Student: The target is an NAD-dependent epimerase/dehydratase from Pseudomonadota: MGAFSEEEFHRINVESTVTLAKAARAEGVERFIFTSTTALYGYASTPADEAAWITEQTVPQPRTIYHRTKLEAEECLAPLASSDFKVRALRMSRCFGEEPALMAAYRLHRGIDKRDVATAHVAALSDDGKNFDRFIISGKTPFRPEDTQELKTNAPAVIARRAPEVVQLFQSHGWALPQSIDRIYDPSYAKHVLNWESKRDSFDFAATLNSA

The starting minibinder is: MKEKPVVIVKYNPDPYDPGVYMRSEDGKLKPVFKIYKGEDLEKLVKEYEELNELIIKEVEKKGYEVIRN

Co-folded model of the target and the binder:
């Protein structure tokens, strides 16, 4: 798996995706959902002096070949879309297993439960939006755009202000709060256009561990 | 219930994705990727499979036929 060349990654992520989309369109398929990633934002998510508030309007700055090919696939899919063949790129945030404290922390700003990823795909089946669109699919965040400087320098204070119940739950597990948060993926566009939001956040994840 | 087919390009295996890791070099952050091997690779593959199964299951519950890549 780690032996893929740059050309092979391009073939896997771009050429095969576009070929499948063209075949689907020719067969009369009306919806095409491309699973993408928030990691394509790359350097846009790491400014030096504050947390990055990331929306669909943020210009991606992908650093790796894999993330460049995901972005390229989105760009190549866009001109294939029409009123009869709507295409949705779903930029999923982190949903894979981590140590529990890290997963709970990620779900404050850059994480999502796999089950919520699944419901986002369902939501993308029937919206009345543009022919092609892309969406950040990330868990609800308690943070707001005005928090970004303080999130970088004193995340515990912001968490205590925005989500005090999360502080108590971290304490009950013996977990330290993150001292700095560097990025927030804003899911509000998906909420407005797809009528979708996550149901599982940092509180739900940590509470589920207690009952296991 | 009969519904229209949809195509979902499932979340593809990505030996680099879950690991965009940031490392400081001369005061600049630089992303690095890892290639997973052995037990970690097996876990990563299972994570992708589980995610894709959940997506398909939820879409099929709504009566859609999923066409997979």
């Amino acid at each position: 798996m780690g032996a893929f060349s740059e050309e092979e990654f391009h073939r896997i992520n771009v050429e095969s995706t576009v070929t499948l989309a063209k075949a689907a369109r020719a067969e009369g398929v009306e919806r095409f959902i491309f699973t993408s990633t928030t990691a394509l934002y790359g350097y846009a998510s790491t400014p030096a002096d504050e947390a990055a508030w990331i929306t669909e309007q943020t210009v991606p700055q992908p650093r790796t070949i894999y993330h460049r090919t995901k972005l390229e696939a989105e760009e190549c899919l866009a001109p294939l879309a029409s009123s009869d063949f709507k295409v949705r790129a779903l930029r999923m945030s982190r949903c894979f297993g981590e140590e529990p404290a890290l997963m709970a922390a990620y779900r404050l700003h850059r994480g999502i439960d796999k089950r919520d990823v699944a419901t986002a795909h369902v939501a993308a089946l029937s919206d009345d939006g543009k022919n092609f669109d892309r969406f950040i699919i990330s868990g609800k965040t308690p943070f707001r755009p005005e928090d970004t400087q303080e999130l970088k320098t004193n995340a515990p204070a912001v968490i205590a202000r925005r989500a005090p119940e999360v502080v108590q739950l971290f304490q009950s597990h013996g977990w330290a709060l993150p001292q700095s948060i560097d990025r927030i993926y804003d899911p509000s566009y998906a909420k407005h256009v797809l009528n979708w939001e996550s149901k599982r956040d940092s509180f739900d994840f940590a509470a589920t561990l207690n009952s296991a | 219930m009969k519904e229209k087919p949809v195509v979902i390009v499932k979340y593809n295996p990505d030996p680099y994705d879950p690991g965009v890791y940031m490392r400081s070099e001369d005061g600049k952050l630089k992303p690095v990727f890892k290639i997973y091997k052995g037990e970690d690779l097996e876990k990563l593959v299972k994570e992708y499979e589980e995610l894709n199964e959940l997506i398909i299951k939820e879409v099929e519950k709504k009566g859609y036929e999923v066409i997979r890549n």

The structures and binding effects here are computed, so they are presumably sensible estimates but not measurements.

What does P13→S + D17→S + P18→D + N69→D do? Binder P18 rests on target F96, while P13 grazes target Y66, D17 grazes T37 and R94, and N69 grazes L20.

Tutor: The score is essentially unchanged, so the starting design remains our template, the best so far. The binder shifts: S17 packs on target Y66 and D18 brushes it, while binder D14 loses it. Gains and losses may cancel.

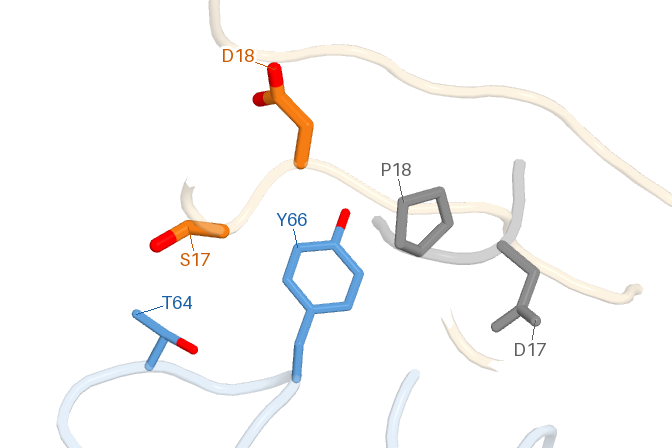
P18→D and D17→S near target T64 and Y66, with the old binder overlaid on the new pose; old side chains are gray, new ones orange and target residues blue. Here and below, any dashes link polar atoms that lie close in one sampled model; the text goes by what most predictions agree on, which may be fewer bonds.

Student: What about R23→Y? That strand arginine has no lasting contact with the target.

Tutor: The mutant is predicted to bind far better and becomes the template. Y23 has no lasting contact either, but the pose shifts, and binder Y11 and Y36 gain hydrogen bonds to target T37 and R94. The benefit seems indirect, perhaps from how tyrosine settles the strand.

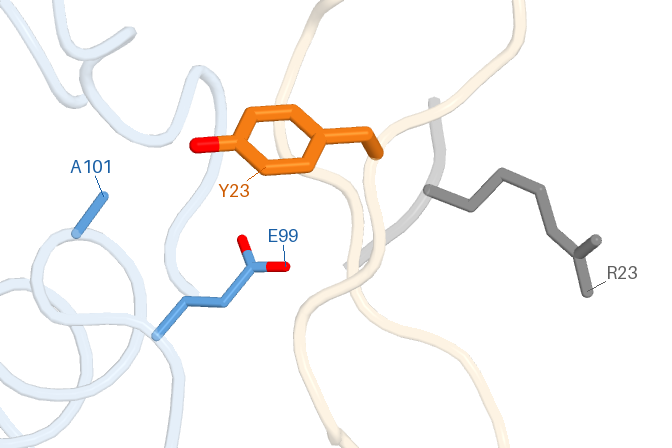
R23→Y near target E99 and A101, with the old binder overlaid on the new pose.

Student: And L54→E? This helix leucine lies against target K114, R115 and A118.

Tutor: It is far inferior by the score. The binder moves, and E54 keeps only target R115. Positive neighbors might seem to invite an acid, but lysine and arginine also have long hydrocarbon stems, which leucine probably covers better.

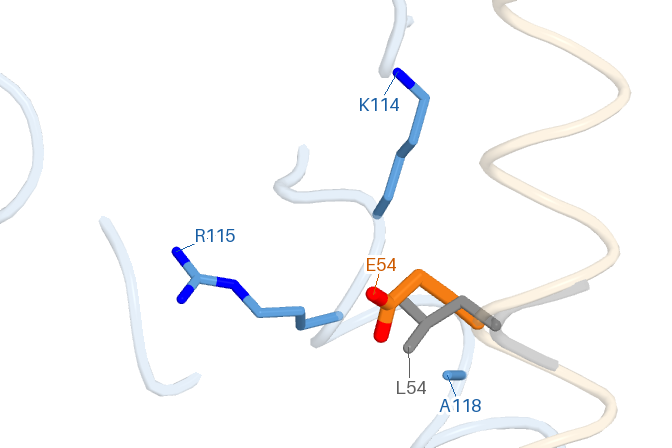
L54→E with target K114, R115 and A118.

Student: Next is Y48→H, where the helix tyrosine packs on target F96.

Tutor: The predicted effect is neutral, and the template stays. H48 still meets target F96, and binder L51 now does too. A smaller ring apparently suffices.

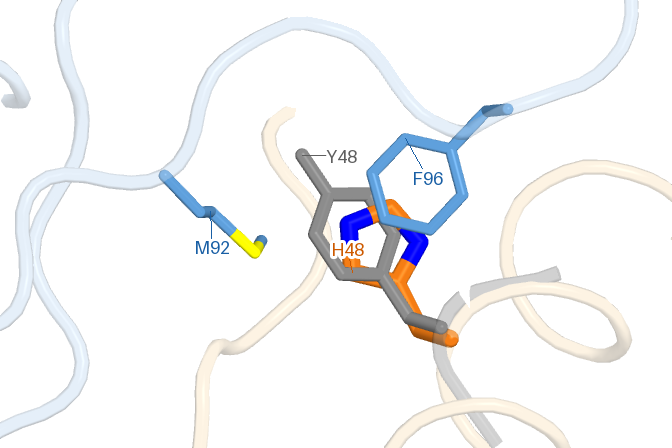
Y48→H with target M92 and F96.

Student: How does N12→Q fare? The loop asparagine has a backbone hydrogen bond with target Y66.

Tutor: It is predicted to bind worse. Q12 makes no stable contact, and binder L51 trades target C95 for F96 while L54 loses A118. The cost could lie in either the loop or the helix packing.

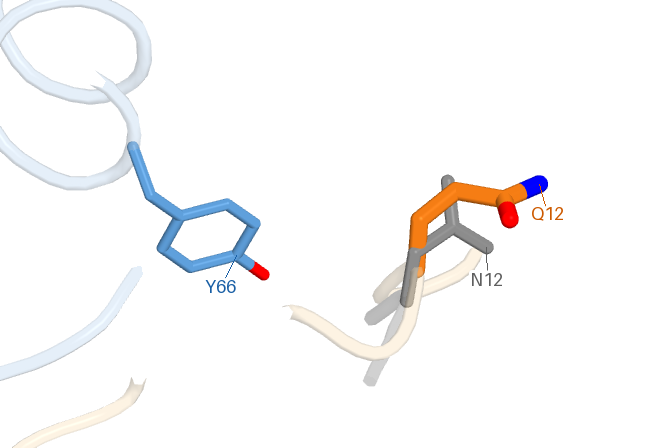
N12→Q with target Y66.

Student: What of V9→Y + L29→F? V9 packs on target F32 and F34 and pairs its backbone with I33 and T35. Binder L29 touches target L102 and P178.

Tutor: The predicted effect is strongly negative. The binder adopts a different pose, with Y9 off the target and F29 just brushing target S16. Tyrosine may be too bulky for the paired strands, though either change could be responsible.

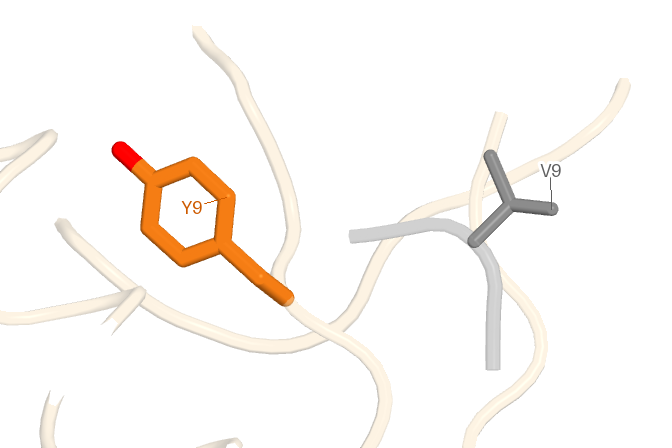
V9→Y, with the old binder overlaid on the new pose and no target residue close enough to draw.

Student: Now V7→I + Y11→L + V20→P + Y48→L. V7 pairs with target R31 and I33 and packs on L20, V29 and F32. Y11 lies among target T35, Y66, K70, M92 and F96 and hydrogen-bonds to T37. V20 grazes target R94, Y106 and R110, and Y48 meets F96.

Tutor: By the score, this mutant is much inferior. I7 keeps the pairing, L48 keeps target F96, and P20 touches target T46. L11, however, only skims target T35 and K70. Losing tyrosine's ring and hydroxyl is a plausible cause, as is putting proline in a strand.

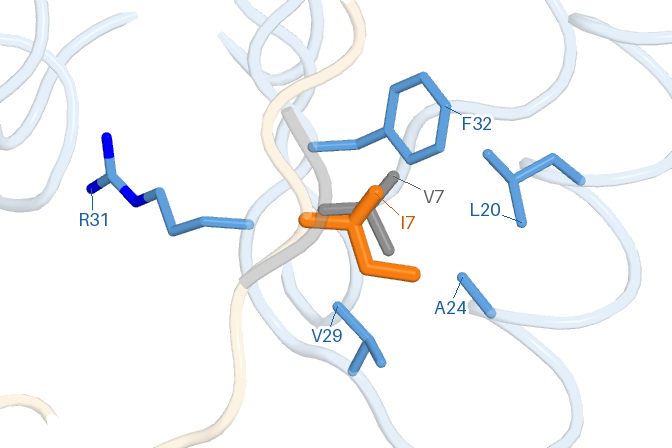
V7→I with target L20, A24, V29, R31 and F32.

Student: And V20→A + K28→S? V20 has those light contacts, and K28 leans on target Q179.

Tutor: This pair is predicted to bind better, giving a new template. A20 grazes target Y106 and R110, and S28 grazes Q179. Smaller side chains may ease crowding along these strands, but the contacts show no clear gain.

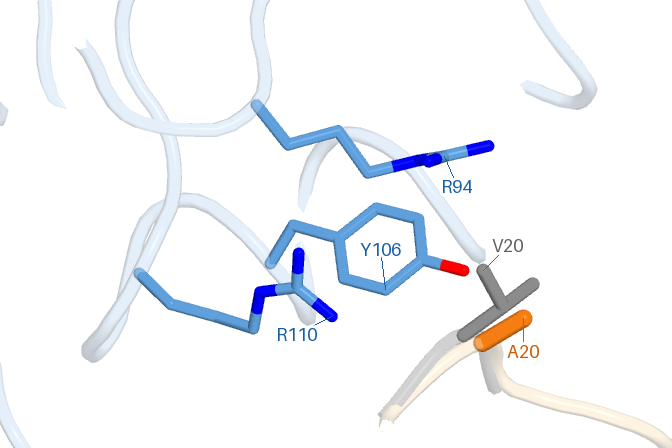
V20→A with target R94, Y106 and R110.

Student: What does Y48→H do on this template, where Y48 still touches target F96?

Tutor: The score hardly moves, so it is not adopted. H48 keeps target F96, which binder Y11 now reaches too. The hydrogen bonds from binder Y11 to target T37 and binder N12 to target Y66 disappear, so neither looks essential.

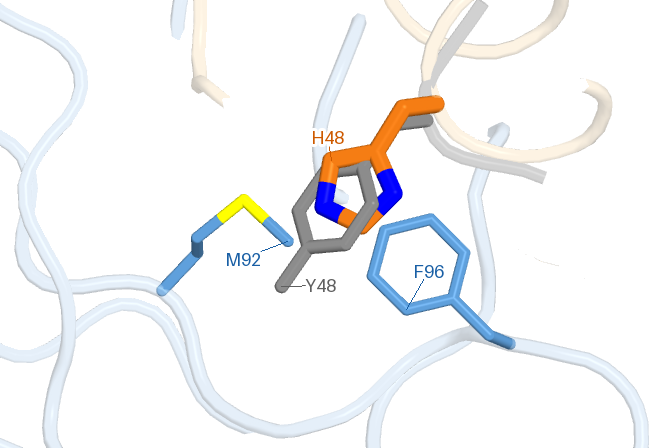
Y48→H with target M92 and F96.

Student: Then Y21→I? This strand tyrosine packs on target A105, Y106 and P178, with a hydrogen bond to H109 and a backbone one to Y106.

Tutor: Predicted binding is much worse. I21 retains only the backbone bond, and the nearby loop rearranges, costing binder D17 its salt bridge to target R110. In this template, tyrosine may help hold that loop in place.

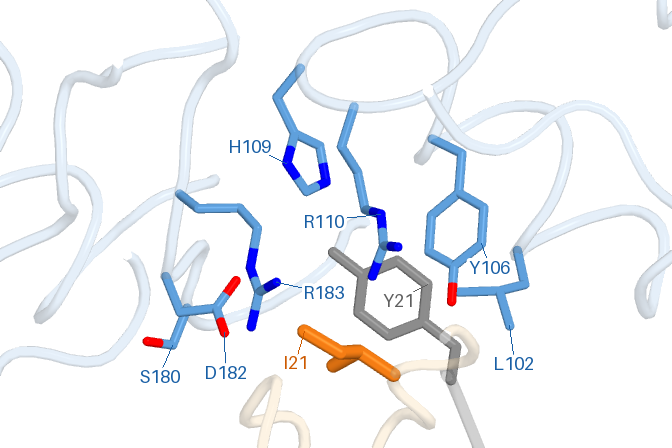
Y21→I with target L102, Y106, H109, R110, S180, D182 and R183.

Student: How about N12→R + E25→P + Y48→H + E58→A? N12 has its backbone bond with target Y66, E25 has no regular partner, Y48 meets target F96, and E58 meets A118.

Tutor: The mutant is superior by the score, and all four changes enter the template. R12 brushes target K70, P25 brushes A176, A58 brushes A118 and V122, and H48 keeps F96. Binder P18 gains packing on target T64 and H67 and a backbone bond to R63. That reseated loop may explain the gain. Y48→H was neutral alone, but no single change can be credited.

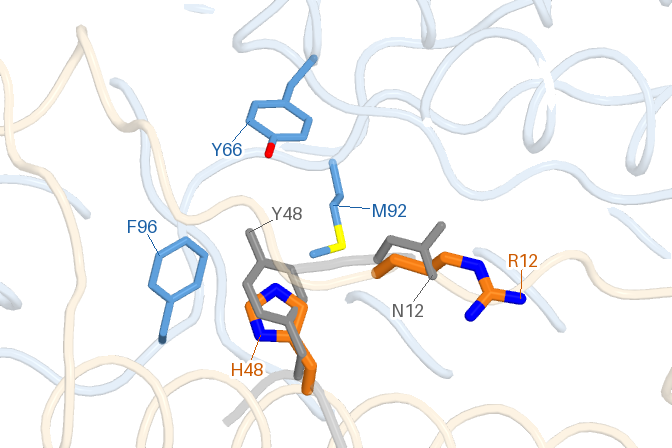
N12→R and Y48→H with target Y66, M92 and F96.

Student: Next, D14→T + F33→R. D14 packs on target Y66 and hydrogen-bonds to H67, and binder F33 rests on target T64.

Tutor: The predicted effect is negative. T14 keeps target Y66 but not the bond to H67, and R33 finds no steady partner. Binder P18 also loses target T64. Both changes probably loosen the hold on this patch.

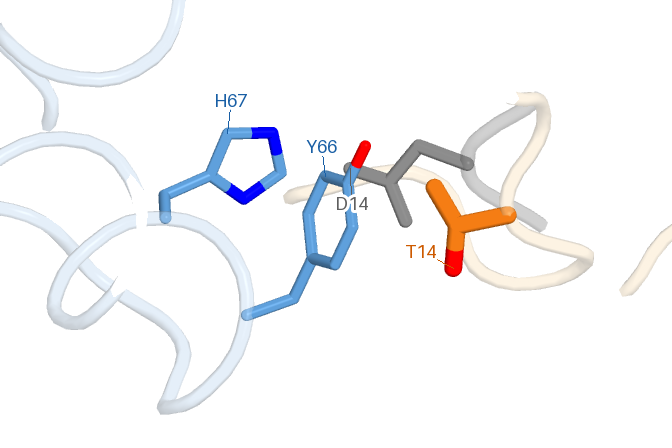
D14→T with target Y66 and H67.

Student: What happens with R12→F + L51→W + L54→V + I55→A? R12 grazes target K70. In the helix, L51 sits among target M92, C95, K114 and V117, L54 against K114, and I55 against A118 and H121.

Tutor: It is far inferior by the score. No reliable placement emerges, so new contacts cannot be read. Tryptophan might overfill its site while valine and alanine leave gaps.

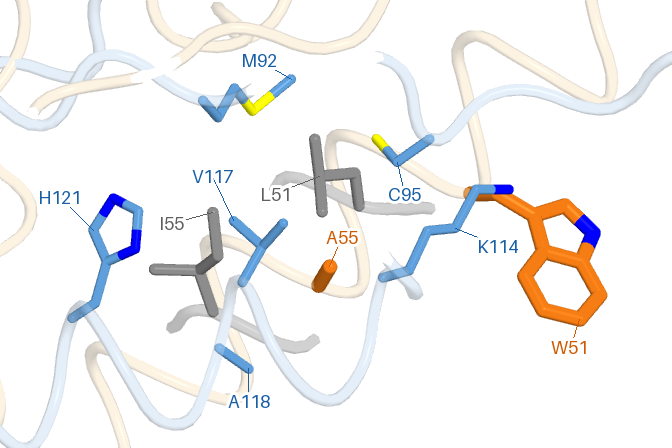
L51→W and I55→A overlaid on the template's pose, with target M92, C95, K114, V117, A118 and H121.

Student: And P5→S + K62→F? P5 touches target V29, and K62 touches V122.

Tutor: This one is predicted to bind much worse. S5 only skims target V29, E30 and R31, while F62 keeps V122 and adds L125. Binder D26 loses its backbone bond to target Q179. Proline's rigidity may matter, but the contacts don't readily explain so large a drop.

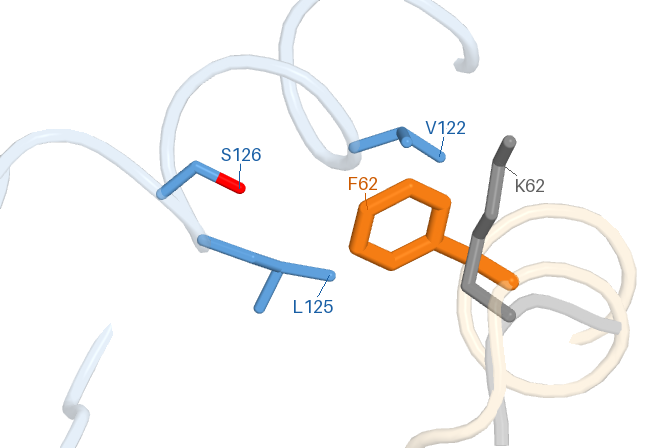
K62→F with target V122, L125 and S126.

Student: What about D26→P + G27→A + L29→F + L54→Q? D26 and G27 make backbone bonds with target Q179, L29 grazes target L102, H109, P178 and S180, and L54 packs on K114.

Tutor: The predicted effect is heavily negative. Both bonds to target Q179 vanish. P26 meets target L102, A27 skims S180, F29 has no stable contact, and Q54 only brushes K114, R115 and A118. Proline lacks a backbone NH and alanine bends less freely than glycine, so the turn may be distorted. A polar residue at 54 may also cost packing again.

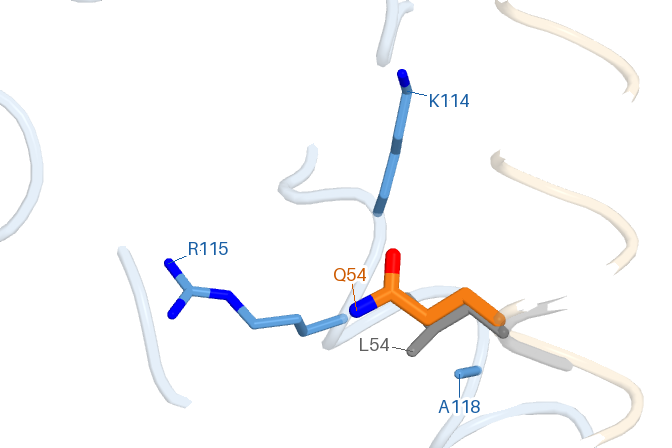
L54→Q with target K114, R115 and A118.

Student: And Y16→I + Y21→I? Y16 rests on target Y66. Y21 now packs on target L102, Y106, H109, R110 and D182, hydrogen-bonding to the last two and, through the backbone, to Y106.

Tutor: The score is about level, and the template stands. I16 grazes target T64 and Y66, and I21 packs on L102 and Y106 without those hydrogen bonds. Since Y21→I was costly earlier, tyrosine's value seems to depend on context. Either the reseated loop or I16 may compensate.

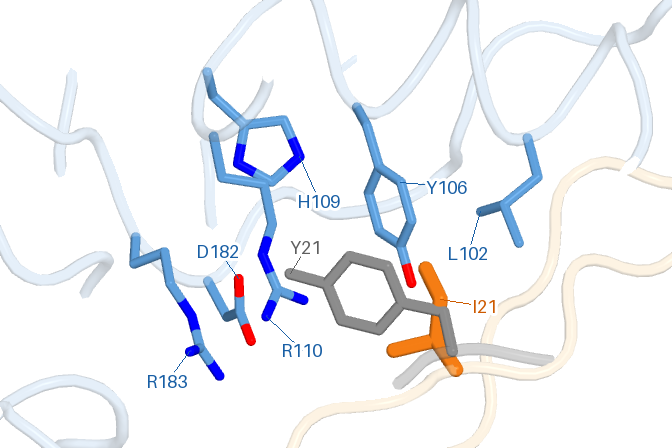
Y21→I with target L102, Y106, H109, R110, D182 and R183.

Student: How does V7→G + Y36→N + I55→Y + V59→F do? V7 pairs with target R31 and I33 and packs on L20 and F32. Y36 grazes target R94 and E98, I55 meets A118 and H121, and V59 meets H121 and L125.

Tutor: It is predicted to bind far worse, and its position on the target is uncertain. Glycine could weaken the strand and the larger rings could crowd the helix face, but their effects cannot be separated.

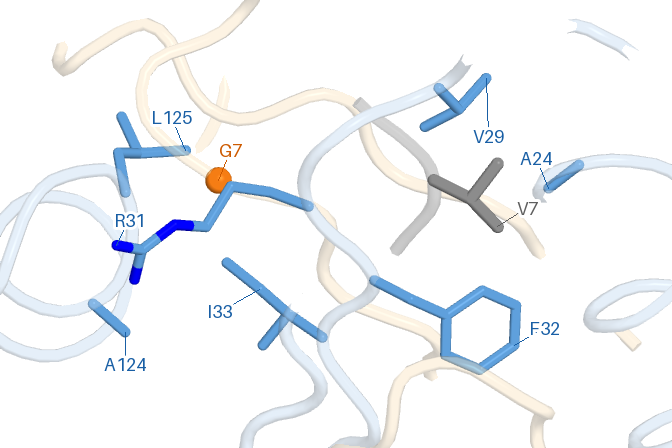
V7→G overlaid on the template's pose, with target A24, V29, R31, F32, I33, A124 and L125.

Student: Which design is best overall?

Tutor: The template carrying N12→R + V20→A + R23→Y + E25→P + K28→S + Y48→H + E58→A. It is far superior to the start by the score, with a confidently predicted interface: MKEKPVVIVKYRPDPYDPGAYMYSPDGSLKPVFKIYKGEDLEKLVKEHEELNELIIKAVEKKGYEVIRN

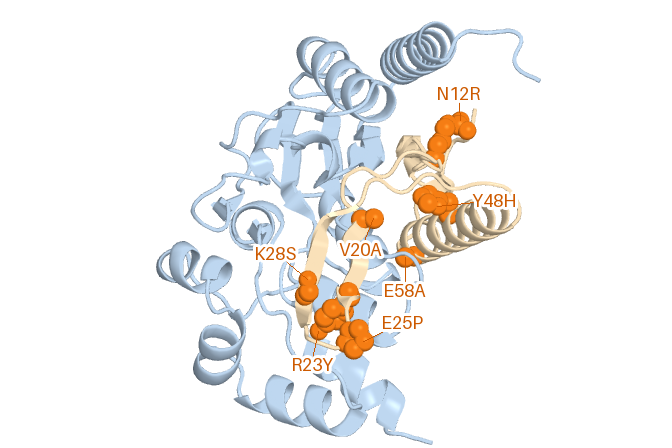
The final complex, with the target pale blue, the binder pale orange and side chains that differ from the start as orange spheres.

Student: So what does this target want from a binder?

Tutor: The predictions favor a strand that pairs with target R31, I33 and T35, with compact hydrophobic side chains at binder 7 and 9, followed by tyrosine at 11 reaching target T37 and M92.

They also favor a helix with aliphatic residues at binder 51, 54, 55 and 59, covering target M92, C95 and the face from K114 to L125. Binder E47 and E50 form salt bridges with target K114, while tyrosine or histidine at 48 serves against F96.

Binder D14 and P18 hold the patch around target Y66 and H67. Tyrosine at 23 gives the clearest single gain and ends up against target A101, L102, A105 and P178. Tyrosine is the safer choice at 21, small residues suit 20 and 28, and D26 and G27 supply backbone bonds to target Q179.

The predictions argue against glutamate at binder 54 and glutamine at 12. More tentatively, since these came in combinations, they disfavor bulky rings at 9, 29, 51, 55 and 59, glycine at 7, replacing P5, and stiffening the turn at 26 and 27.